A binder for this site on a TlpA family protein disulfide reductase has to cover an exposed patch of aromatic and aliphatic side chains while accommodating the arginine, lysine and glutamate around it. The structures and outcomes described here are all model predictions, and experiments might show different effects on binding.

Target sequence: MKDEQRRRALLALAGLMTLAPAQAASDDPSAPERVATDAPLGQTLDGKPVRLADFAGQPVIAFFWASWCPYCRNEMPVLENLQAKLGDRLRVVAINVEERAVFRKVQRALADTSRLFHTYDPGEVSAKALAKPSSVPYTLLLRGDGSVAASQKGWGENSVAFIVKHVNAVLAEAKQIKG

Starting 67-residue minibinder: MSKKEKEVAKLLKELDKAFKKFLKNHPDDESMTKKYEYVKEFSEKEPLDLFDPKMLRIFIDYIKDKQ

The binder's second helix lays Lys35, Tyr38 and Phe42 along the target's Trp68, Pro70 and Tyr71. In the following loop, Glu46 hydrogen bonds to target Tyr71, Phe51 touches Pro70, and Asp52 pairs with Arg73. The third helix contributes Met55, Ile58 and Phe59 as nonpolar contacts, while its Tyr62 and Lys66 engage target Glu99. Each mutant is made from, and compared with, the best design so far. Substitutions always refer to the binder.

With Tyr38→Met, the predicted interface is far worse than that of the starting design. The tyrosine in the second helix lies against target Pro21, Trp68 and Pro70, whereas the mutant cannot be placed with confidence. Its ring may help seat this version of the binder, though no reliable contacts remain to test that idea.

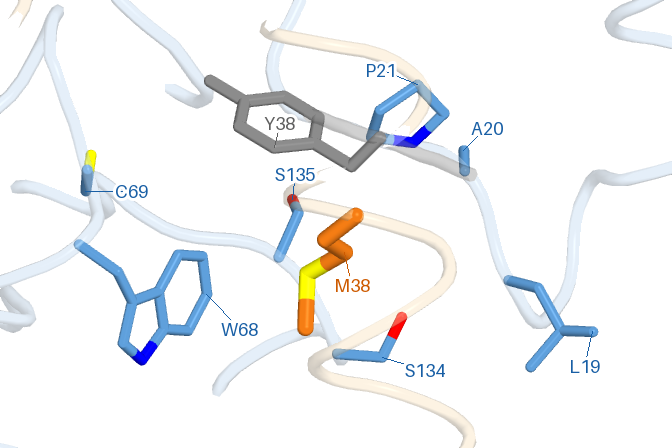
Tyr38→Met near target Pro21, Trp68 and Cys69, with the old side chain gray, the new one orange and target residues blue. Only one of the repeated predictions is pictured each time, with dashes for its possible hydrogen bonds; only those that persist from model to model count as bonds in the text.

Phe59→Leu undermines the modelled interaction. Both side chains reach target Trp68 from the third helix, but the binder shifts with leucine. A branched aliphatic group probably fits the indole less well than a flat phenyl ring does.

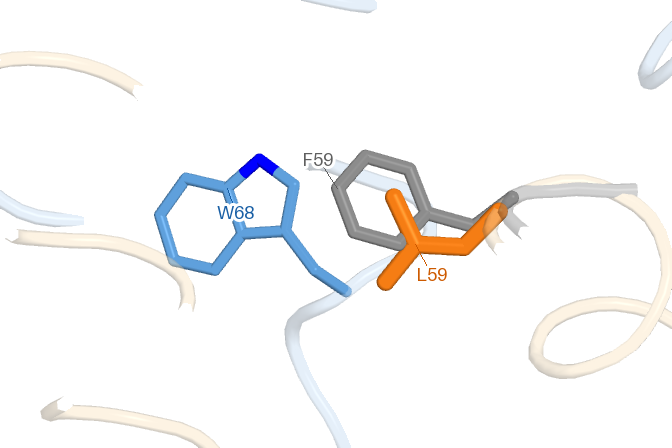
Phe59→Leu beside target Trp68, with the old binder overlaid on the new pose.

Introducing Asp52→Val is expected to lower binding. The loop aspartate forms a salt bridge with target Arg73, while valine finds no lasting partner. The binder moves, gaining contacts with Trp68, Arg73 and Leu110 elsewhere but losing those with Tyr71 and the one between its Phe51 and Pro70. A short nonpolar side chain seems unable to hold the arginine.

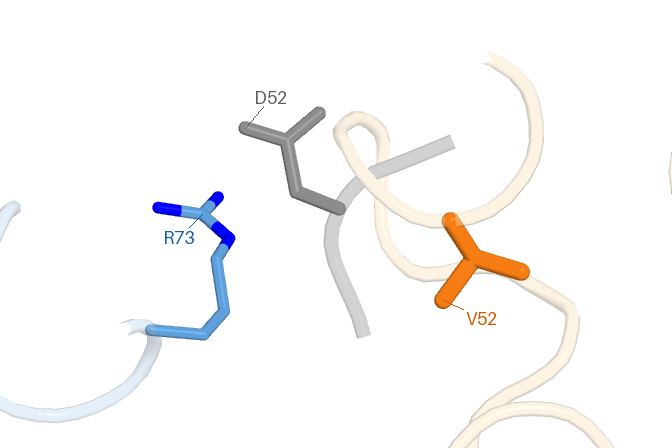
Asp52→Val beside target Arg73.

Met55→Asn greatly destabilizes the predicted complex. Methionine extends from the third helix among target Trp65, Ser67, Arg73 and Leu110, and with asparagine no dependable binding arrangement emerges. A shorter, polar amide probably cannot fill this largely nonpolar recess.

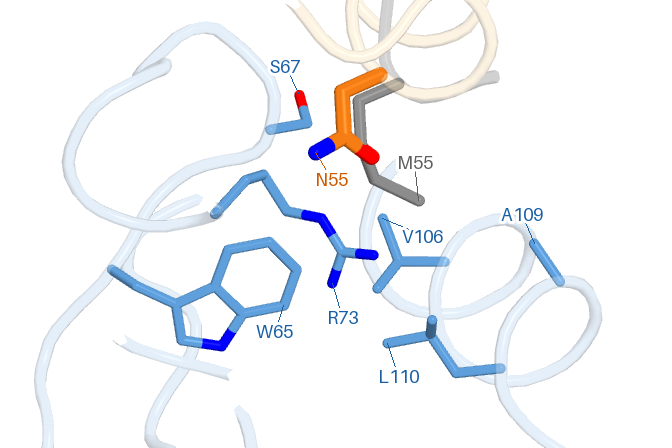
Met55→Asn, overlaid on the earlier pose, among target Trp65, Ser67, Arg73 and Leu110.

The Tyr38→His mutant's computed grip is looser than before. Histidine keeps the contact with target Trp68 but gives up Pro21 and Pro70. The smaller, more polar ring apparently covers too little of the patch.

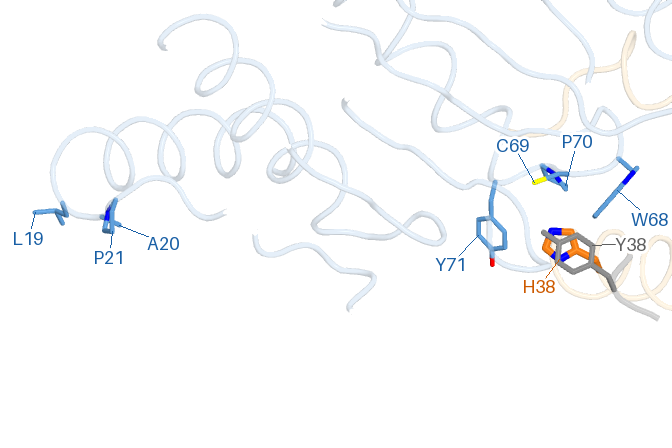
Tyr38→His near target Pro21, Trp68 and Pro70.

Asp52→Tyr pushes predicted binding upward and is carried forward. The salt bridge to target Arg73 disappears, but tyrosine rests against that residue, and binder Tyr38 gains a contact with Cys69. An aromatic face can accommodate an arginine's chain and guanidinium group. Taken with the valine result, this suggests that sustained contact with Arg73 matters more than a negative charge.

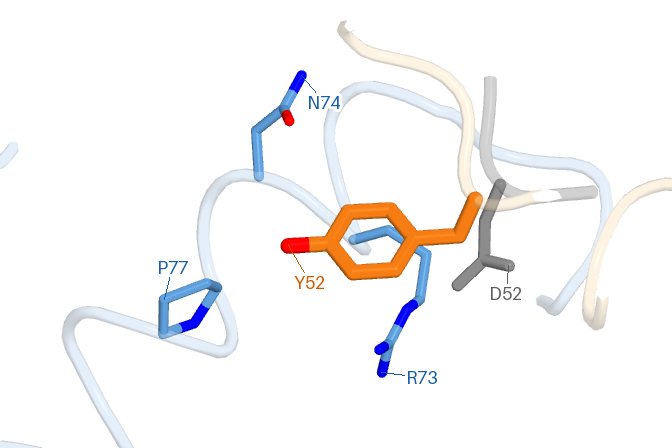
Asp52→Tyr near target Arg73, Asn74 and Pro77.

For Phe42→Tyr, the modelled interface is much poorer than that of the best design so far. Phenylalanine in the second helix sits on target Pro70 and Tyr71, and adding a hydroxyl leaves the binder's placement uncertain. There may be no room, or no polar partner, at the tip of the ring.

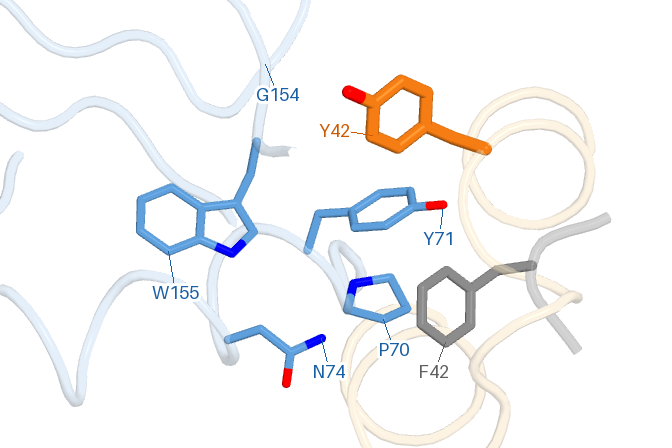
Phe42→Tyr, overlaid on the earlier pose, near target Pro70, Tyr71 and Asn74.

Through Ile58→Val, the predicted interaction is severely weakened. Valine, in the third helix, still meets target Lys105 and Val106 and adds Ser67, while binder Met55 loses touch with Arg73. Removing one carbon may disturb a close fit between the helices, although the contacts hardly account for so large a penalty.

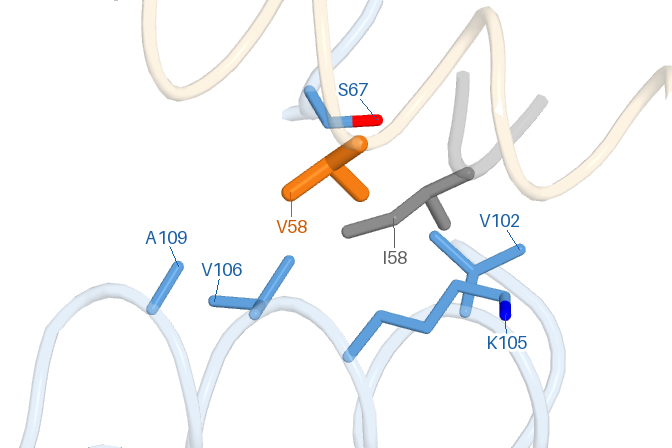
Ile58→Val near target Ser67, Lys105 and Val106.

Introducing Phe42→His should, by prediction, reduce binding. Histidine retains target Pro70 and Tyr71 and even hydrogen bonds to the latter, but the binder shifts. Its Asp49 pairs with target Arg73, and its Phe51 leaves Pro70 for Pro77 and Glu80. The contact from Tyr38 to Cys69 and the bond from Glu46 to Tyr71 both go. The new polar interactions appear not to compensate for replacing a nonpolar ring.

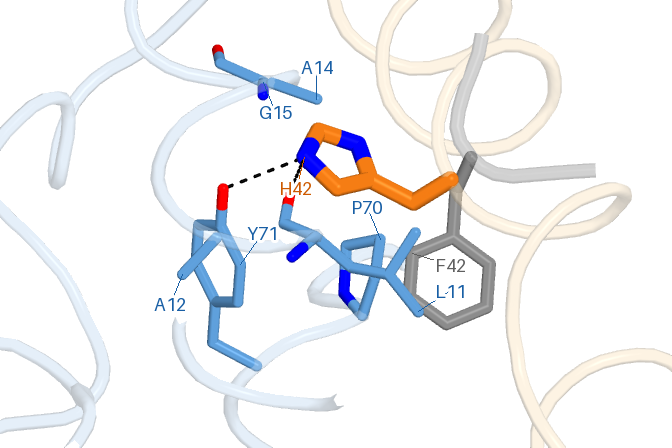
Phe42→His near target Pro70 and Tyr71, with the old binder overlaid on the new pose.

Phe59→Tyr leaves the computed complex far less stable. The ring touches target Trp68 before and after, so the contacts do not explain the drop. One possibility is that the hydroxyl is poorly accommodated in a space that suits plain phenylalanine.

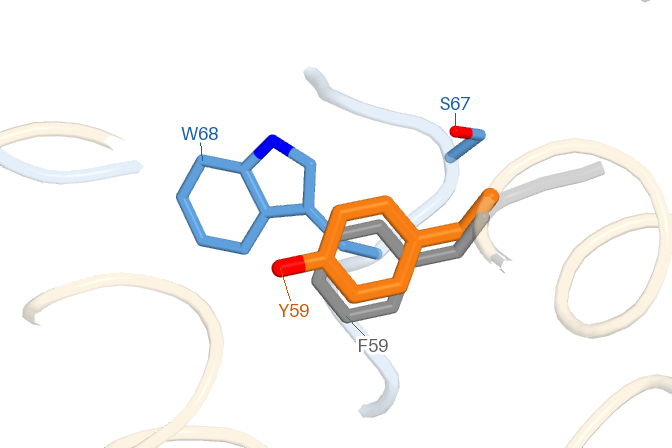
Phe59→Tyr beside target Ser67 and Trp68.

The Ile58→Phe mutant's predicted hold is much looser than before. Isoleucine fits against target Lys105 and Val106, whereas the mutant yields no trustworthy complex. The ring is probably too bulky, and since valine also fares badly, this position seems to demand a particular size and shape.

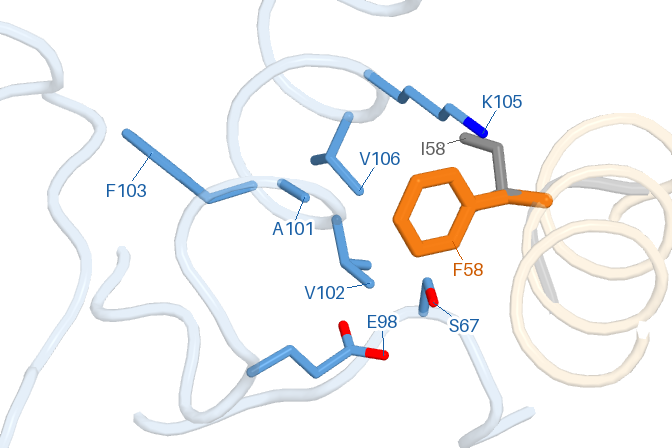
Ile58→Phe, overlaid on the earlier pose, near target Val102, Lys105 and Val106.

Tyr38→Ser sends modelled binding sharply downward. In the best design so far, tyrosine spans target Trp68, Cys69, Pro70 and Tyr71, but serine only grazes Pro70. The binder shifts and its Glu46 loses the hydrogen bond to Tyr71. As with histidine, reduced coverage of the patch is the likely cause.

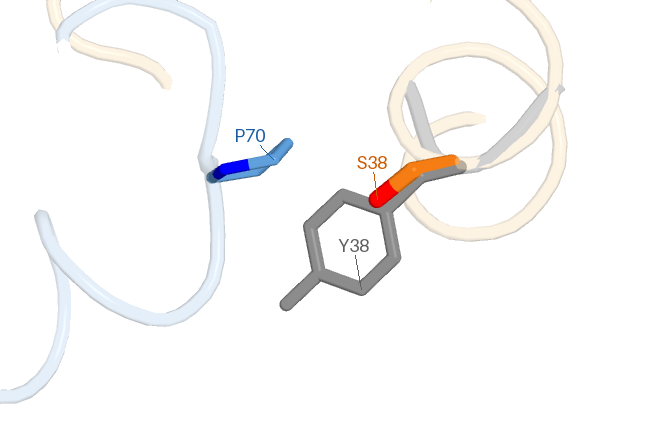
Tyr38→Ser beside target Pro70, with the old binder overlaid on the new pose.

With Phe51→Tyr, the predicted interface is worse than that of the best design so far. Either ring reaches target Pro70 from the loop, leaving no change in contacts to explain the result. An added hydroxyl may simply be costly beside the nonpolar proline ring.

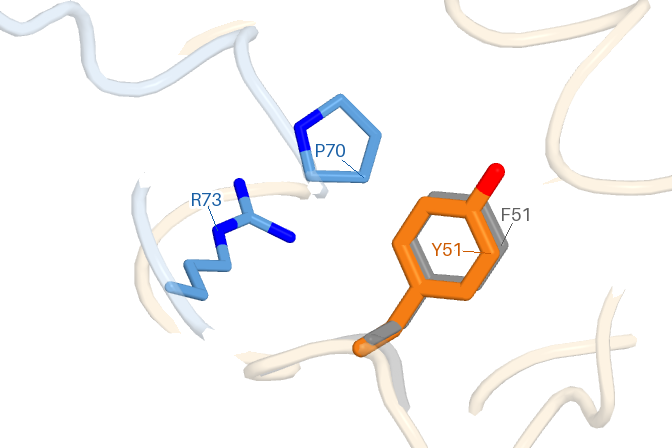
Phe51→Tyr near target Pro70 and Arg73, with the old binder overlaid on the new pose.

Asp61→Glu leaves the computed interaction essentially undisturbed and is not kept. Aspartate in the third helix scarcely reaches target Lys105, while the longer glutamate forms a salt bridge with it. Such a pair may gain little over each charge's interaction with water.

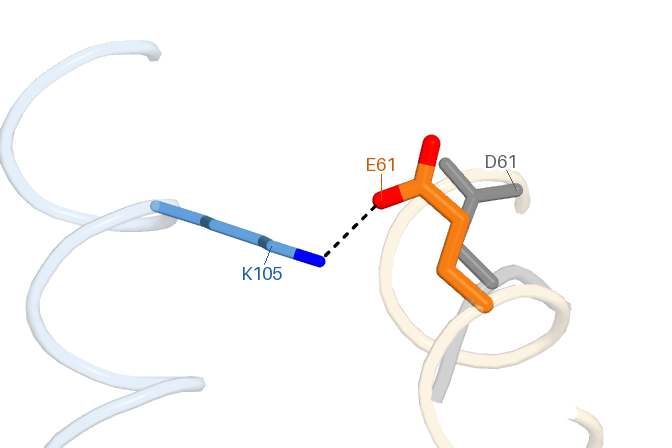
Asp61→Glu beside target Lys105.

Introducing Phe42→Arg is predicted to lower binding substantially. Arginine keeps target Pro70 but loses Tyr71. Binder Glu46 also loses its hydrogen bond to Tyr71, and binder Asp65 its salt bridge to Lys105. A flexible, charged side chain seems a poor match for these rings, consistent with the other polar replacements here.

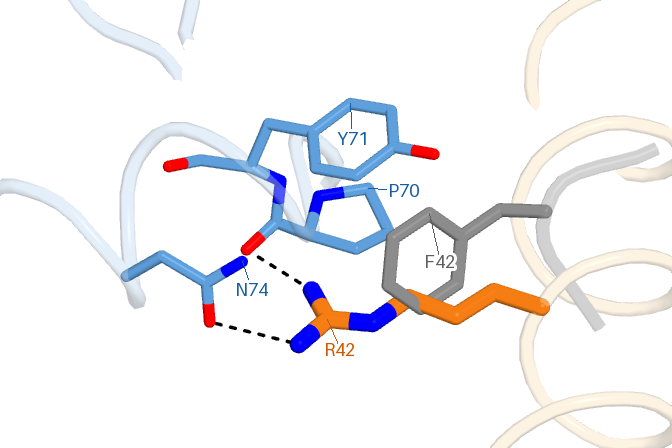
Phe42→Arg near target Pro70, Tyr71 and Asn74.

Leu50→Lys stabilizes the modelled complex and joins Tyr52 in the best design so far. Both loop residues merely brush target Asn74, and the hydrogen bond from binder Glu46 to Tyr71 is lost, so the contacts offer no explanation for the gain. Lysine may suit a peripheral position better than a greasy leucine does.

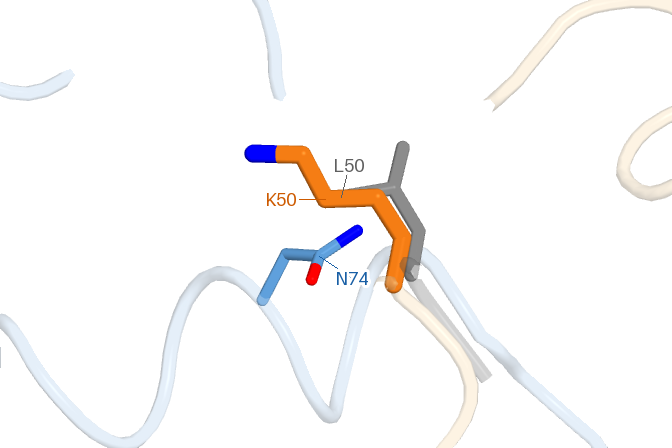
Leu50→Lys beside target Asn74.

The Tyr38→Met mutant, now made alongside Lys50 and Tyr52, has a tighter predicted grip than before and is retained. Methionine covers target Trp68, Cys69, Pro70 and Tyr71 just as tyrosine does, while binder Tyr62 stops packing against Glu99. A flexible thioether may follow this surface well, but the contacts do not show why it is better. The same substitution does very poorly in the starting design, so its value evidently depends on the changed loop, though neither loop substitution can be singled out.

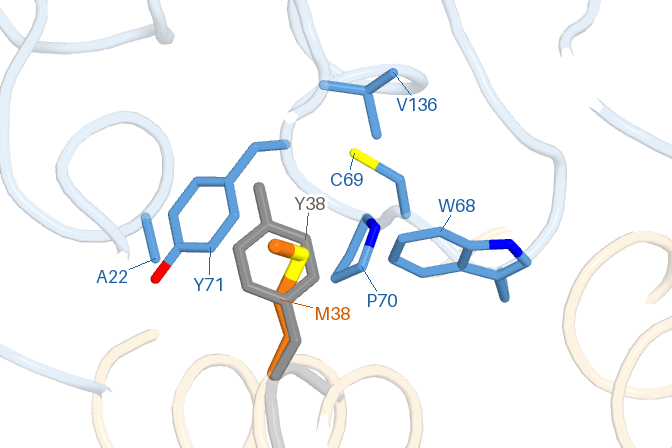
Tyr38→Met near target Trp68, Cys69, Pro70 and Tyr71, with the old binder overlaid on the new pose.

The best design overall is Tyr38→Met/Leu50→Lys/Asp52→Tyr. It is predicted to bind far better than the starting design, and its interface is modelled with confidence.

Final sequence: MSKKEKEVAKLLKELDKAFKKFLKNHPDDESMTKKYEMVKEFSEKEPLDKFYPKMLRIFIDYIKDKQ

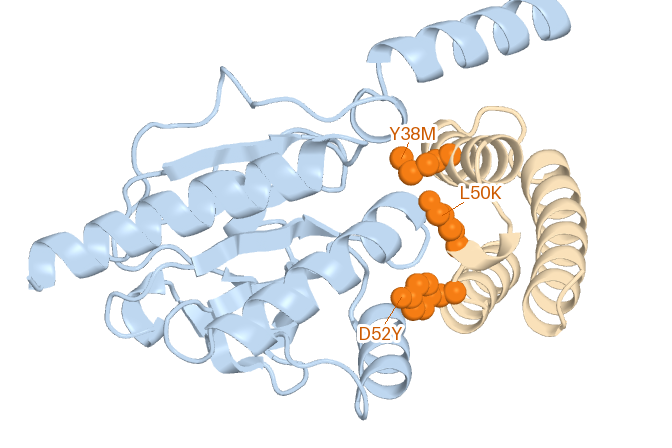
The final complex, with the target pale blue, the binder pale orange and the side chains that differ from the start as orange spheres.

The predictions favor a closely fitted, mostly nonpolar cover over the target's stretch from Trp68 to Tyr71. That means phenylalanine at binder positions 42, 51 and 59, and a side chain at 38 long enough to span the patch, with methionine preferred once Lys50 and Tyr52 are present. They also favor tyrosine at 52 against target Arg73, methionine at 55 reaching toward Leu110, isoleucine at 58 against Lys105 and Val106, and lysine at the peripheral position 50. Binder Lys35 on Trp68, and Tyr62 and Lys66 on Glu99, persist in the final complex but are untested by substitution.

The same predictions argue against hydroxyls on those phenylalanines, leucine at 59, polar or charged replacements at 42, short side chains at 38, 52 or 55, and either shrinking or enlarging Ile58. An extra salt bridge or hydrogen bond is not enough on its own to improve predicted binding, and a substitution that fares badly in one background can be worth trying again after the binder has changed elsewhere.